An exposed phenylalanine, set in a loop among acidic residues, is the landmark of this site. The target is a helix-turn-helix domain-containing protein from Terrisporobacter, and the binder is a nanobody, which reaches it with three loops: CDR1, CDR2 and CDR3. Nothing here is measured in a lab: the structures are modelled, and each effect is called from a structure predictor's own rating of the interface.

Target sequence: MKNNLKALRSKFDFTQQDIADYIGISKTTYQYKEAGEKQFKVNEAKKISELFNMTIDDIFFGEQVIFK

Starting nanobody: QVKLEESGGGLVQAGGSLRLSCAASERSDSILWMAWFRQAPGAEREFVAVIFWPGGTTYYADSVKGRFTISRDNAKVTVYLQMNNLKREDTAVYFCAVQRRAGLRANPESYPYWGQGTQVTVSS

In silico complex, binder last:
Amino acid sequence: MKNNLKALRSKFDFTQQDIADYIGISKTTYQYKEAGEKQFKVNEAKKISELFNMTIDDIFFGEQVIFK
Amino acid sequence: QVKLEESGGGLVQAGGSLRLSCAASERSDSILWMAWFRQAPGAEREFVAVIFWPGGTTYYADSVKGRFTISRDNAKVTVYLQMNNLKREDTAVYFCAVQRRAGLRANPESYPYWGQGTQVTVSS
Repeated sequence: MKNNLKALRSKFDFTQQDIADYIGISKTTYQYKEAGEKQFKVNEAKKISELFNMTIDDIFFGEQVIFK
Repeated sequence: QVKLEESGGGLVQAGGSLRLSCAASERSDSILWMAWFRQAPGAEREFVAVIFWPGGTTYYADSVKGRFTISRDNAKVTVYLQMNNLKREDTAVYFCAVQRRAGLRANPESYPYWGQGTQVTVSS
């Protein structure tokens, strides 16, 4: 499953460690979840939605775009 | 809604040191980026240093690397800027700024919350 997290992270100059710290998981676990190899928990997805001020649908199921 | 209060500015001789403080009215868990910017007379506001609040990671403008250190007191929701080996070109009004959501860490347009600023003057 592809998501927009890599594009969003790049747009705002976040590292994977920054996002991992924000949602309270290890960098390694974040890497697997961003790659689609593990699923985000509901509370993690909610925090990501709040961080980017975007819906879960747009972040995790939306069109793959580079945000300006 | 976020109120920011800077302190610690003043007059200092070149080569000297000064420490700025900025206290935020918000709880620490609502802060994403807390940054220092500066503005010299007739110039654009420029990025100085920032701390990513959740992880404590710091970033610096090239012009201040090795001389300035940003740090924080998480309990007081306060950021500090230790400025060493000050130069005349460091003379500016220094502003504290906060982002609560994703934005560019070094772009002043990404910061909705600003303090009133504190003057730093570096003499001969």

The landmark is target Phe14. In the starting model, binder Leu32, Trp33, Phe52 and Ala102 all pack against it. Pro54 rests on target Tyr22, Leu104 on Phe12, and Arg101 and Arg105 hydrogen-bond to Asn53 and the backbone of Asp13. Ala102 also pairs backbone to backbone with Leu51. This is the first baseline, and each swap is judged against the best design so far.

## P54A/A102P/L104G

What happens when CDR2 gives up a proline while CDR3 gains one and loses a leucine?

The modelled interaction gets much weaker, and the baseline stays. Pro54 had covered Tyr22, Ala102 had packed on Phe12, Phe14, Leu51 and Phe52, and Leu104 had touched Phe12. With all three changed, the model finds no reliable placement for the binder. One likely factor is that proline at 102 cannot donate a backbone hydrogen bond, though the three swaps can't be separated.

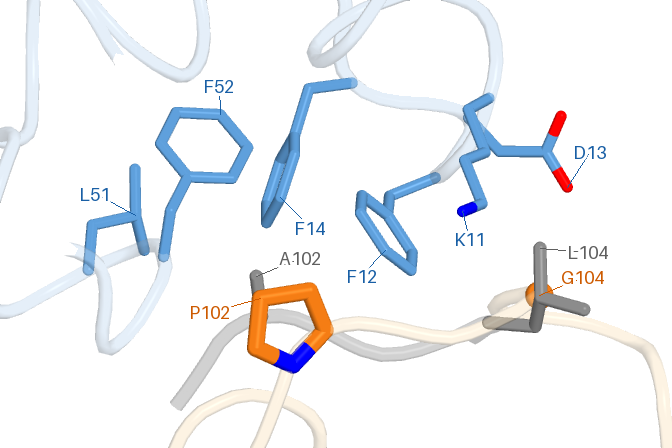
Close-up of A102P and L104G with target residues Lys11, Phe12, Asp13, Phe14, Leu51 and Phe52; old side chains are gray, new ones orange and the target's blue. The close-ups each come from a single predicted structure, whose polar contacts are dashed; the text follows the consensus of the predictions, so the two can differ.

## T57V/Y59H

Both swaps fall in CDR2. Does a greasier residue at 57, with histidine at 59, help?

The modelled interaction gets weaker, so the baseline is unchanged. Thr57 only grazes target Asp18, and Val57 does no more. Tyr59 lightly touches Thr15 and Asp18, while His59 makes no lasting contact. Valine also lacks the hydroxyl that could hydrogen-bond to an acid, which may contribute.

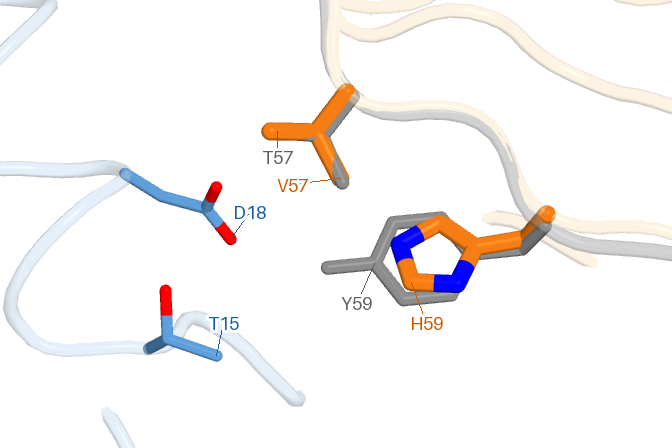
Close-up of Y59H and T57V with target residues Thr15 and Asp18.

## W33R

In CDR1, a large aromatic residue becomes a long, positively charged one. Is that a good trade?

The modelled interaction gets stronger, and Arg33 joins the baseline. Trp33 packed on Phe14. Arg33 still does, and its side chain adds hydrogen bonds to the backbone of Phe12 and Asp13. Nearby, Thr57 gains a hydrogen bond to Asp18, while Arg105 exchanges its bond to the Asp13 backbone for packing on that residue. Arginine probably suits this spot because it can pack and hydrogen-bond at once.

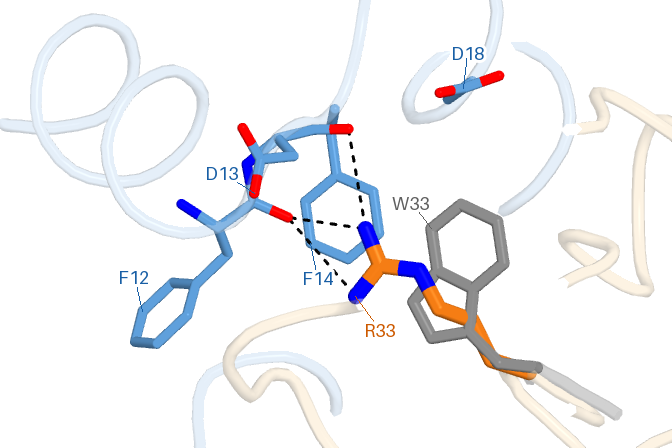
Close-up of W33R with target residues Phe12, Asp13, Phe14 and Asp18.

## R33W/G103R

What if the tryptophan returns at 33, and CDR3 takes an arginine at 103 instead?

This makes the modelled interaction much weaker; the baseline holds. Trp33 keeps the packing on Phe14 but loses the hydrogen bonds to the Phe12 and Asp13 backbone. Arg103 merely brushes Phe12, as Gly103 did. A positive charge at 103 apparently doesn't replace one at 33, though the share of each swap is unknown.

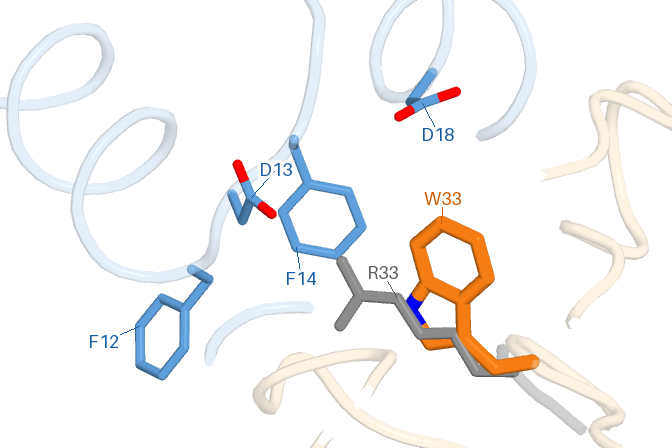
Close-up of R33W with target residues Phe12, Asp13, Phe14 and Asp18.

## L32G/R33N/G55L

Two CDR1 side chains shrink while a CDR2 glycine becomes leucine. Can the interface absorb that?

The modelled interaction becomes much weaker, leaving the baseline as it was. Leu32 had packed on Phe14, Tyr22 and Leu51, Arg33 had gripped the loop around Phe14, and Gly55 had just reached Asp21. The new version has no dependable placement. Glycine at 32 removes greasy surface, a plausible but unisolated cause.

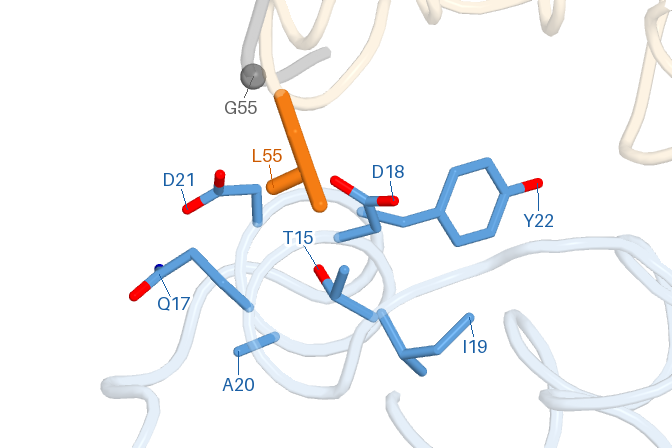
Close-up of G55L, laid onto the earlier design's pose, with target residues Thr15, Gln17, Asp18, Ile19, Ala20, Asp21 and Tyr22.

## L32V/P54A

Here the trimming is gentler: leucine to valine in CDR1, proline to alanine in CDR2. Does less bulk cost anything?

The modelled interaction gets stronger, and both swaps are carried forward. Val32 still packs on Phe14 and Leu51 but gives up Tyr22. Ala54 stays on Tyr22 and adds Asp21, while Phe52 now reaches Tyr22 too. Smaller side chains may let the loops settle more closely, but the pair was tested only together.

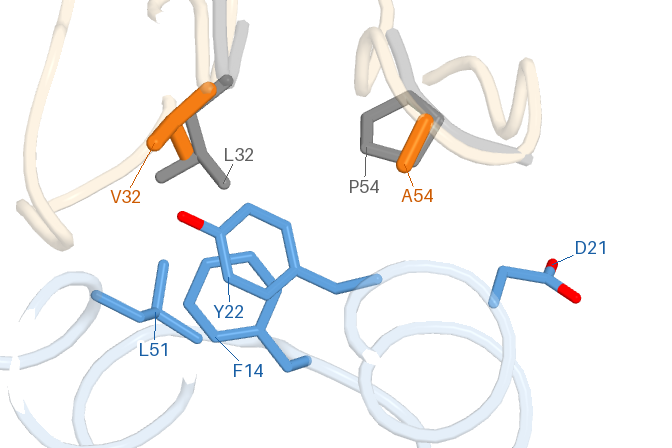
Close-up of L32V and P54A with target residues Phe14, Asp21, Tyr22 and Leu51.

## F52I/T57R/R101Y

CDR2 loses an aromatic ring and gains a charge; CDR3 does the reverse. Where does the balance fall?

It falls on the stronger side for the modelled interaction, and all three enter the baseline. Ile52 keeps Phe14 and Asp18 but releases Tyr22. Arg57 forms a salt bridge with Asp18 and hydrogen-bonds to the Asp13 backbone, where Thr57 had only a hydrogen bond to Asp18. Tyr101 keeps the packing on Asn53 but loses Arg101's hydrogen bond to the Glu50 backbone. The new opposite-charge pair is an attractive explanation, not an isolated one.

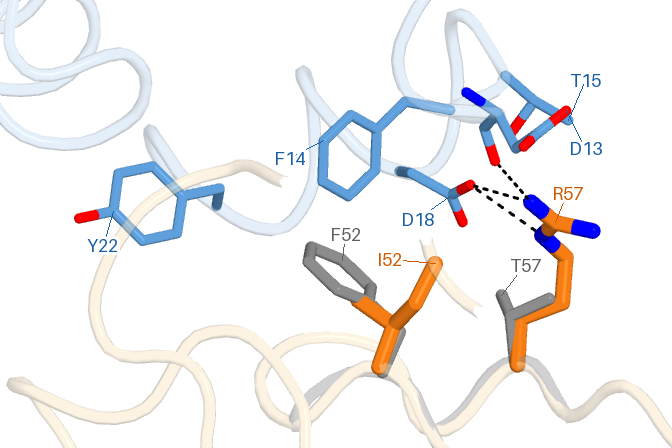
Close-up of F52I and T57R with target residues Asp13, Phe14, Thr15, Asp18 and Tyr22.

## G55K

Target Asp21 lies near Gly55 in CDR2. Would a lysine there profit from it?

No: the modelled interaction gets much weaker, and glycine stays in the baseline. Lys55 does pack on Asp21, and Arg33 regains a hydrogen bond to the Asp13 backbone, but Ala54 comes away from Tyr22. These contacts don't account for so large a drop. Perhaps the added bulk disturbs a spot that glycine leaves open.

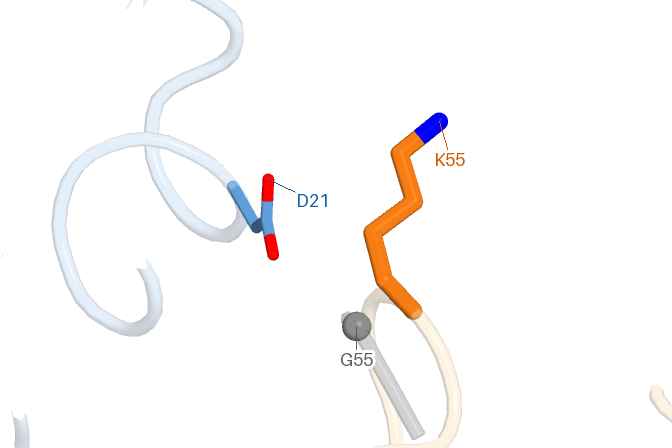
Close-up of G55K with target residue Asp21.

## Y101I

Does Tyr101 in CDR3 need its aromatic ring?

Seemingly not, since the modelled interaction stays about as strong; the baseline keeps tyrosine. Ile101 packs on Asn53 just as Tyr101 does, although Leu104 loses its contact with Phe12. Simple bulk may be all this position supplies.

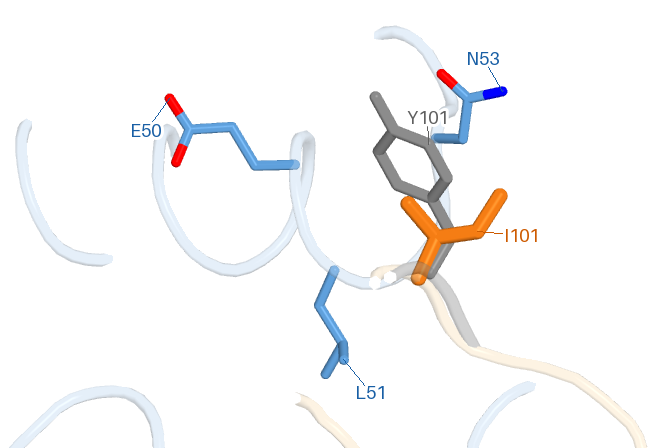
Close-up of Y101I with target residues Glu50, Leu51 and Asn53.

## R57K

Lysine carries the same charge as arginine. Can it do the same job at 57?

The modelled interaction gets much weaker, so Arg57 remains. The salt bridge with Asp18 and the hydrogen bond to the Asp13 backbone both vanish, leaving Lys57 with light touches on Thr15, Gln17 and Asp18. Leu104 and Arg105 also lose contacts, to Phe12 and Asp13. Charge alone seems insufficient; arginine's broader group can make more hydrogen bonds.

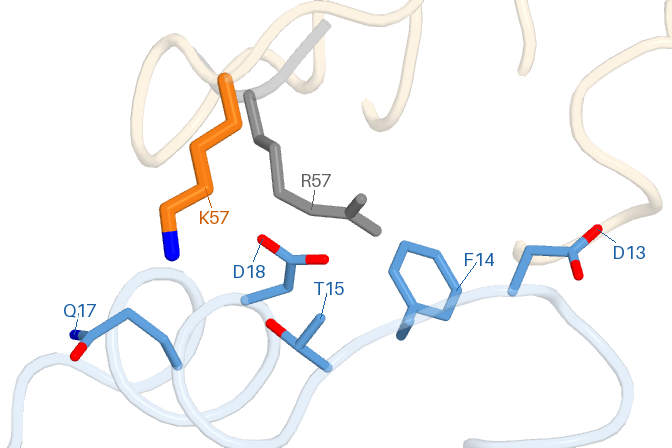
Close-up of R57K with target residues Asp13, Phe14, Thr15, Gln17 and Asp18.

## R57V/R105H

What if both arginines, one in CDR2 and one in CDR3, are replaced?

A much weaker modelled interaction results, and neither swap is kept. Val57 barely meets Asp18, with the salt bridge and the Asp13 backbone bond gone. His105 still packs on Asp13 and hydrogen-bonds to it, but Arg105's salt bridge is lost. Losing positive charge beside two acids fits the drop, without showing which swap matters more.

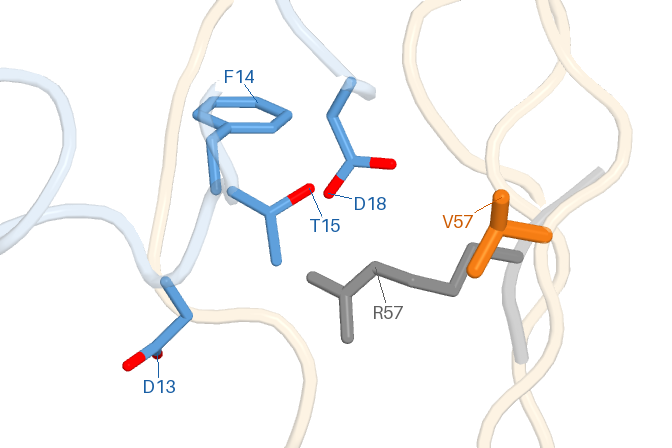
Close-up of R57V with target residues Asp13, Phe14, Thr15 and Asp18.

## G103D

Gly103 in CDR3 is a single-atom side chain facing the target. Is there room for aspartate?

The modelled interaction gets much weaker, and Gly103 stays. It had only grazed Phe12, yet with Asp103 the model can no longer place the binder with any assurance. Any replacement for glycine adds bulk, which may be what this tight spot resists.

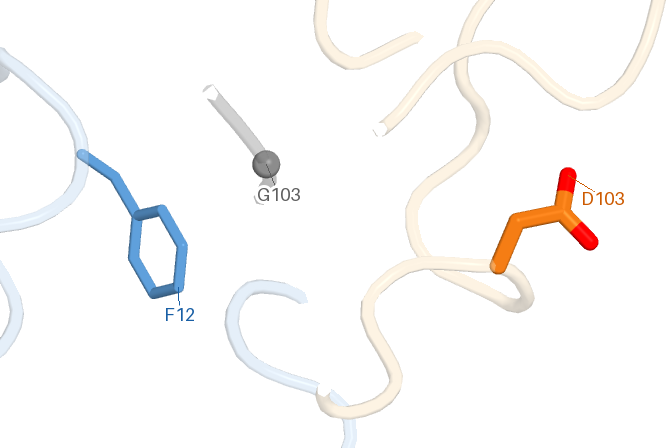
Close-up of G103D, laid onto the earlier design's pose, with target residue Phe12.

## Y101R/A102V/R105N

Three CDR3 positions change together. Can new polar contacts make up for altered packing?

They don't: the modelled interaction is much weaker, and the baseline stands. Arg101 hydrogen-bonds to Asn53 and the Glu50 backbone. But Val102 loses Phe14 and the backbone pairing with Leu51, and Asn105 trades the salt bridge with Asp13 for a hydrogen bond from its own backbone. Arg57 also lets go of the Asp13 backbone. Valine's extra size at 102 may contribute.

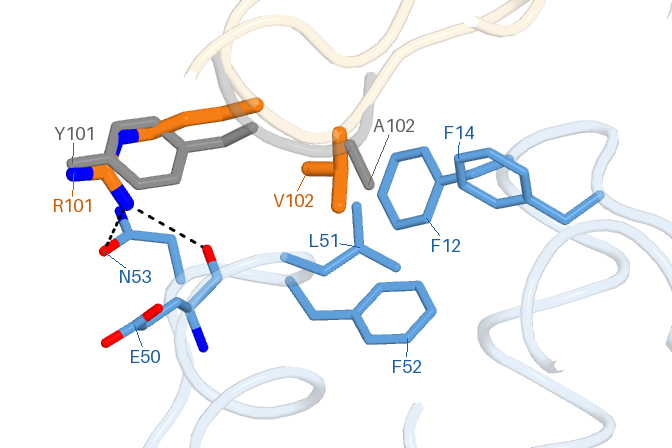
Close-up of A102V and Y101R with target residues Phe12, Phe14, Glu50, Leu51, Phe52 and Asn53.

## V32I/R33S/R105N

A slightly larger residue at 32 comes with two lost arginines. Which effect prevails?

The modelled interaction gets much weaker, and none of the swaps is adopted. Ile32 packs on Phe14, Leu51 and also Tyr22, but Ser33 finds no steady partner and Asn105 only skims Phe12 and Asp13. The whole binder shifts, and Ile52 leaves Phe14. Serine and asparagine are shorter and uncharged, a likely reason for the lost hold.

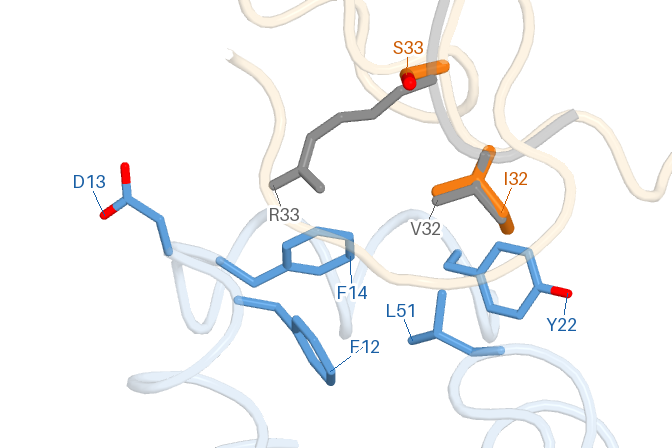
Close-up of V32I and R33S with target residues Phe12, Asp13, Phe14, Tyr22 and Leu51.

## L104Q

Leu104 in CDR3 offers a greasy side chain to the target. Does a polar one of similar size do worse?

There is little to choose between them: the modelled interaction is about equally strong, and leucine is retained. Leu104 packs on Phe12, while Gln104 makes only faint contact with Lys11 and Phe12. That packing probably contributes little.

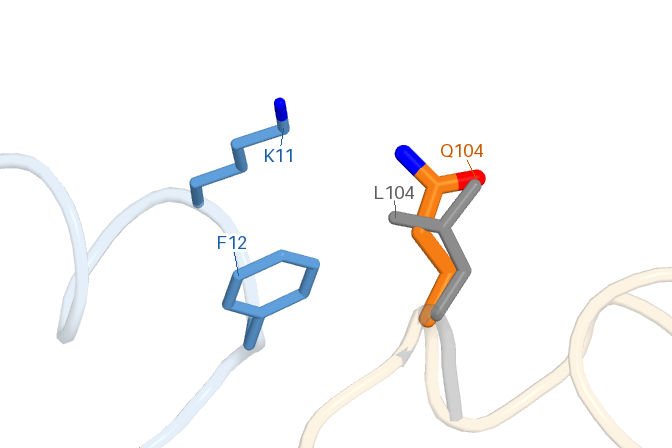
Close-up of L104Q with target residues Lys11 and Phe12.

## R57S/A102V/G103I

Can serine serve at 57 while CDR3 grows bulkier at 102 and 103?

The modelled interaction gets much weaker, and the baseline is untouched. At stake were Arg57's salt bridge with Asp18, Ala102's packing and backbone pairing with Leu51, and Gly103's light touch on Phe12. No trustworthy placement survives. Serine cannot form a salt bridge, but the two bulkier residues may matter as much.

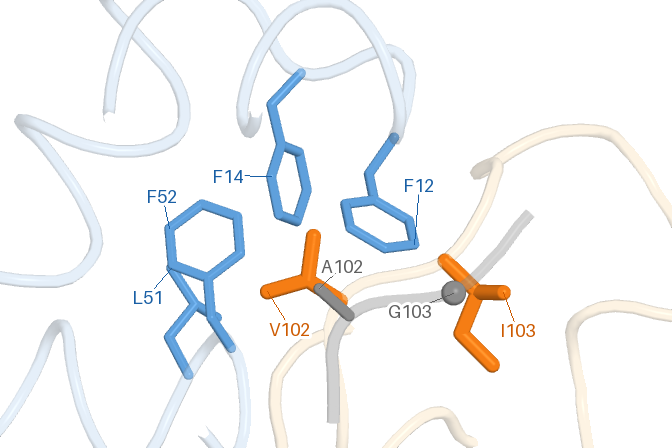
Close-up of A102V and G103I with target residues Phe12, Phe14, Leu51 and Phe52.

## I52D

Ile52 in CDR2 packs on both Phe14 and Asp18. What does a negative charge do here?

It makes the modelled interaction much weaker, so Ile52 stays. Asp52 sits close to Asp18, and like charges repel. Arg57 turns partly elsewhere, bridging to Asp21 and bonding to the Gln17 backbone while losing the Asp13 backbone. Arg105's salt bridge with Asp13 goes too.

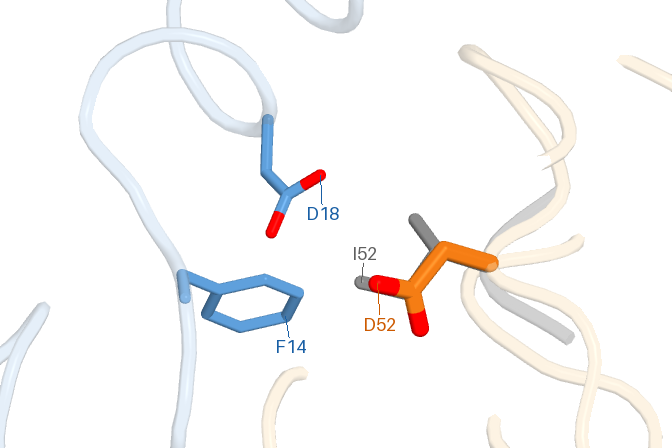
Close-up of I52D with target residues Phe14 and Asp18.

## What this target wants

The best design overall is the baseline set by F52I/T57R/R101Y, which also carries W33R and L32V/P54A. Its modelled interaction is far stronger than the starting nanobody's; whether it binds in reality is unknown.

Best nanobody: QVKLEESGGGLVQAGGSLRLSCAASERSDSIVRMAWFRQAPGAEREFVAVIIWAGGRTYYADSVKGRFTISRDNAKVTVYLQMNNLKREDTAVYFCAVQRYAGLRANPESYPYWGQGTQVTVSS

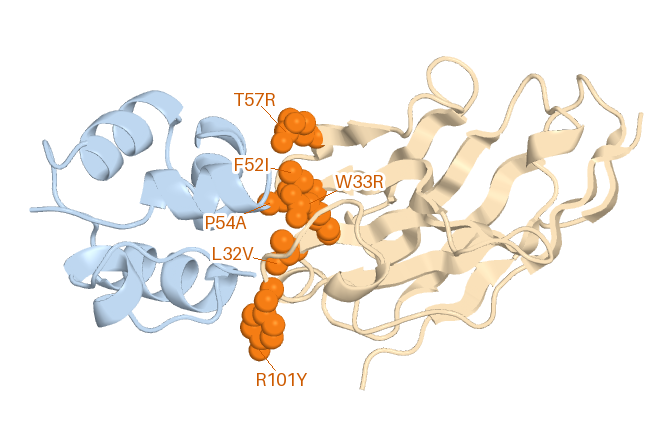
The whole final complex, with the target in pale blue, the binder in pale orange, and the side chains that differ from the start as orange spheres.

The predictions favor arginine at binder positions 33 and 57, where it can hydrogen-bond to the backbone around target Phe14 and, from 57, pair with Asp18. The gain at 33 and the failure of lysine at 57 are each seen in isolation. Arg105, facing Asp13, also looks worth keeping, though its replacements came only alongside other swaps.

Around Phe14, the predictions favor modest greasy side chains: valine at 32 and isoleucine at 52, with small alanines at 54 and 102. These preferences rest largely on combined swaps, but aspartate at 52 is clearly disfavored on its own. Glycine looks best at 55 and 103, where lysine and aspartate respectively do much worse alone. Positions 101 and 104 are more forgiving: isoleucine matches tyrosine at the first, and glutamine matches leucine at the second. What to avoid, then, is negative charge near the target's acids, bulk at the glycines, and the assumption that any positive residue can replace a well-placed arginine.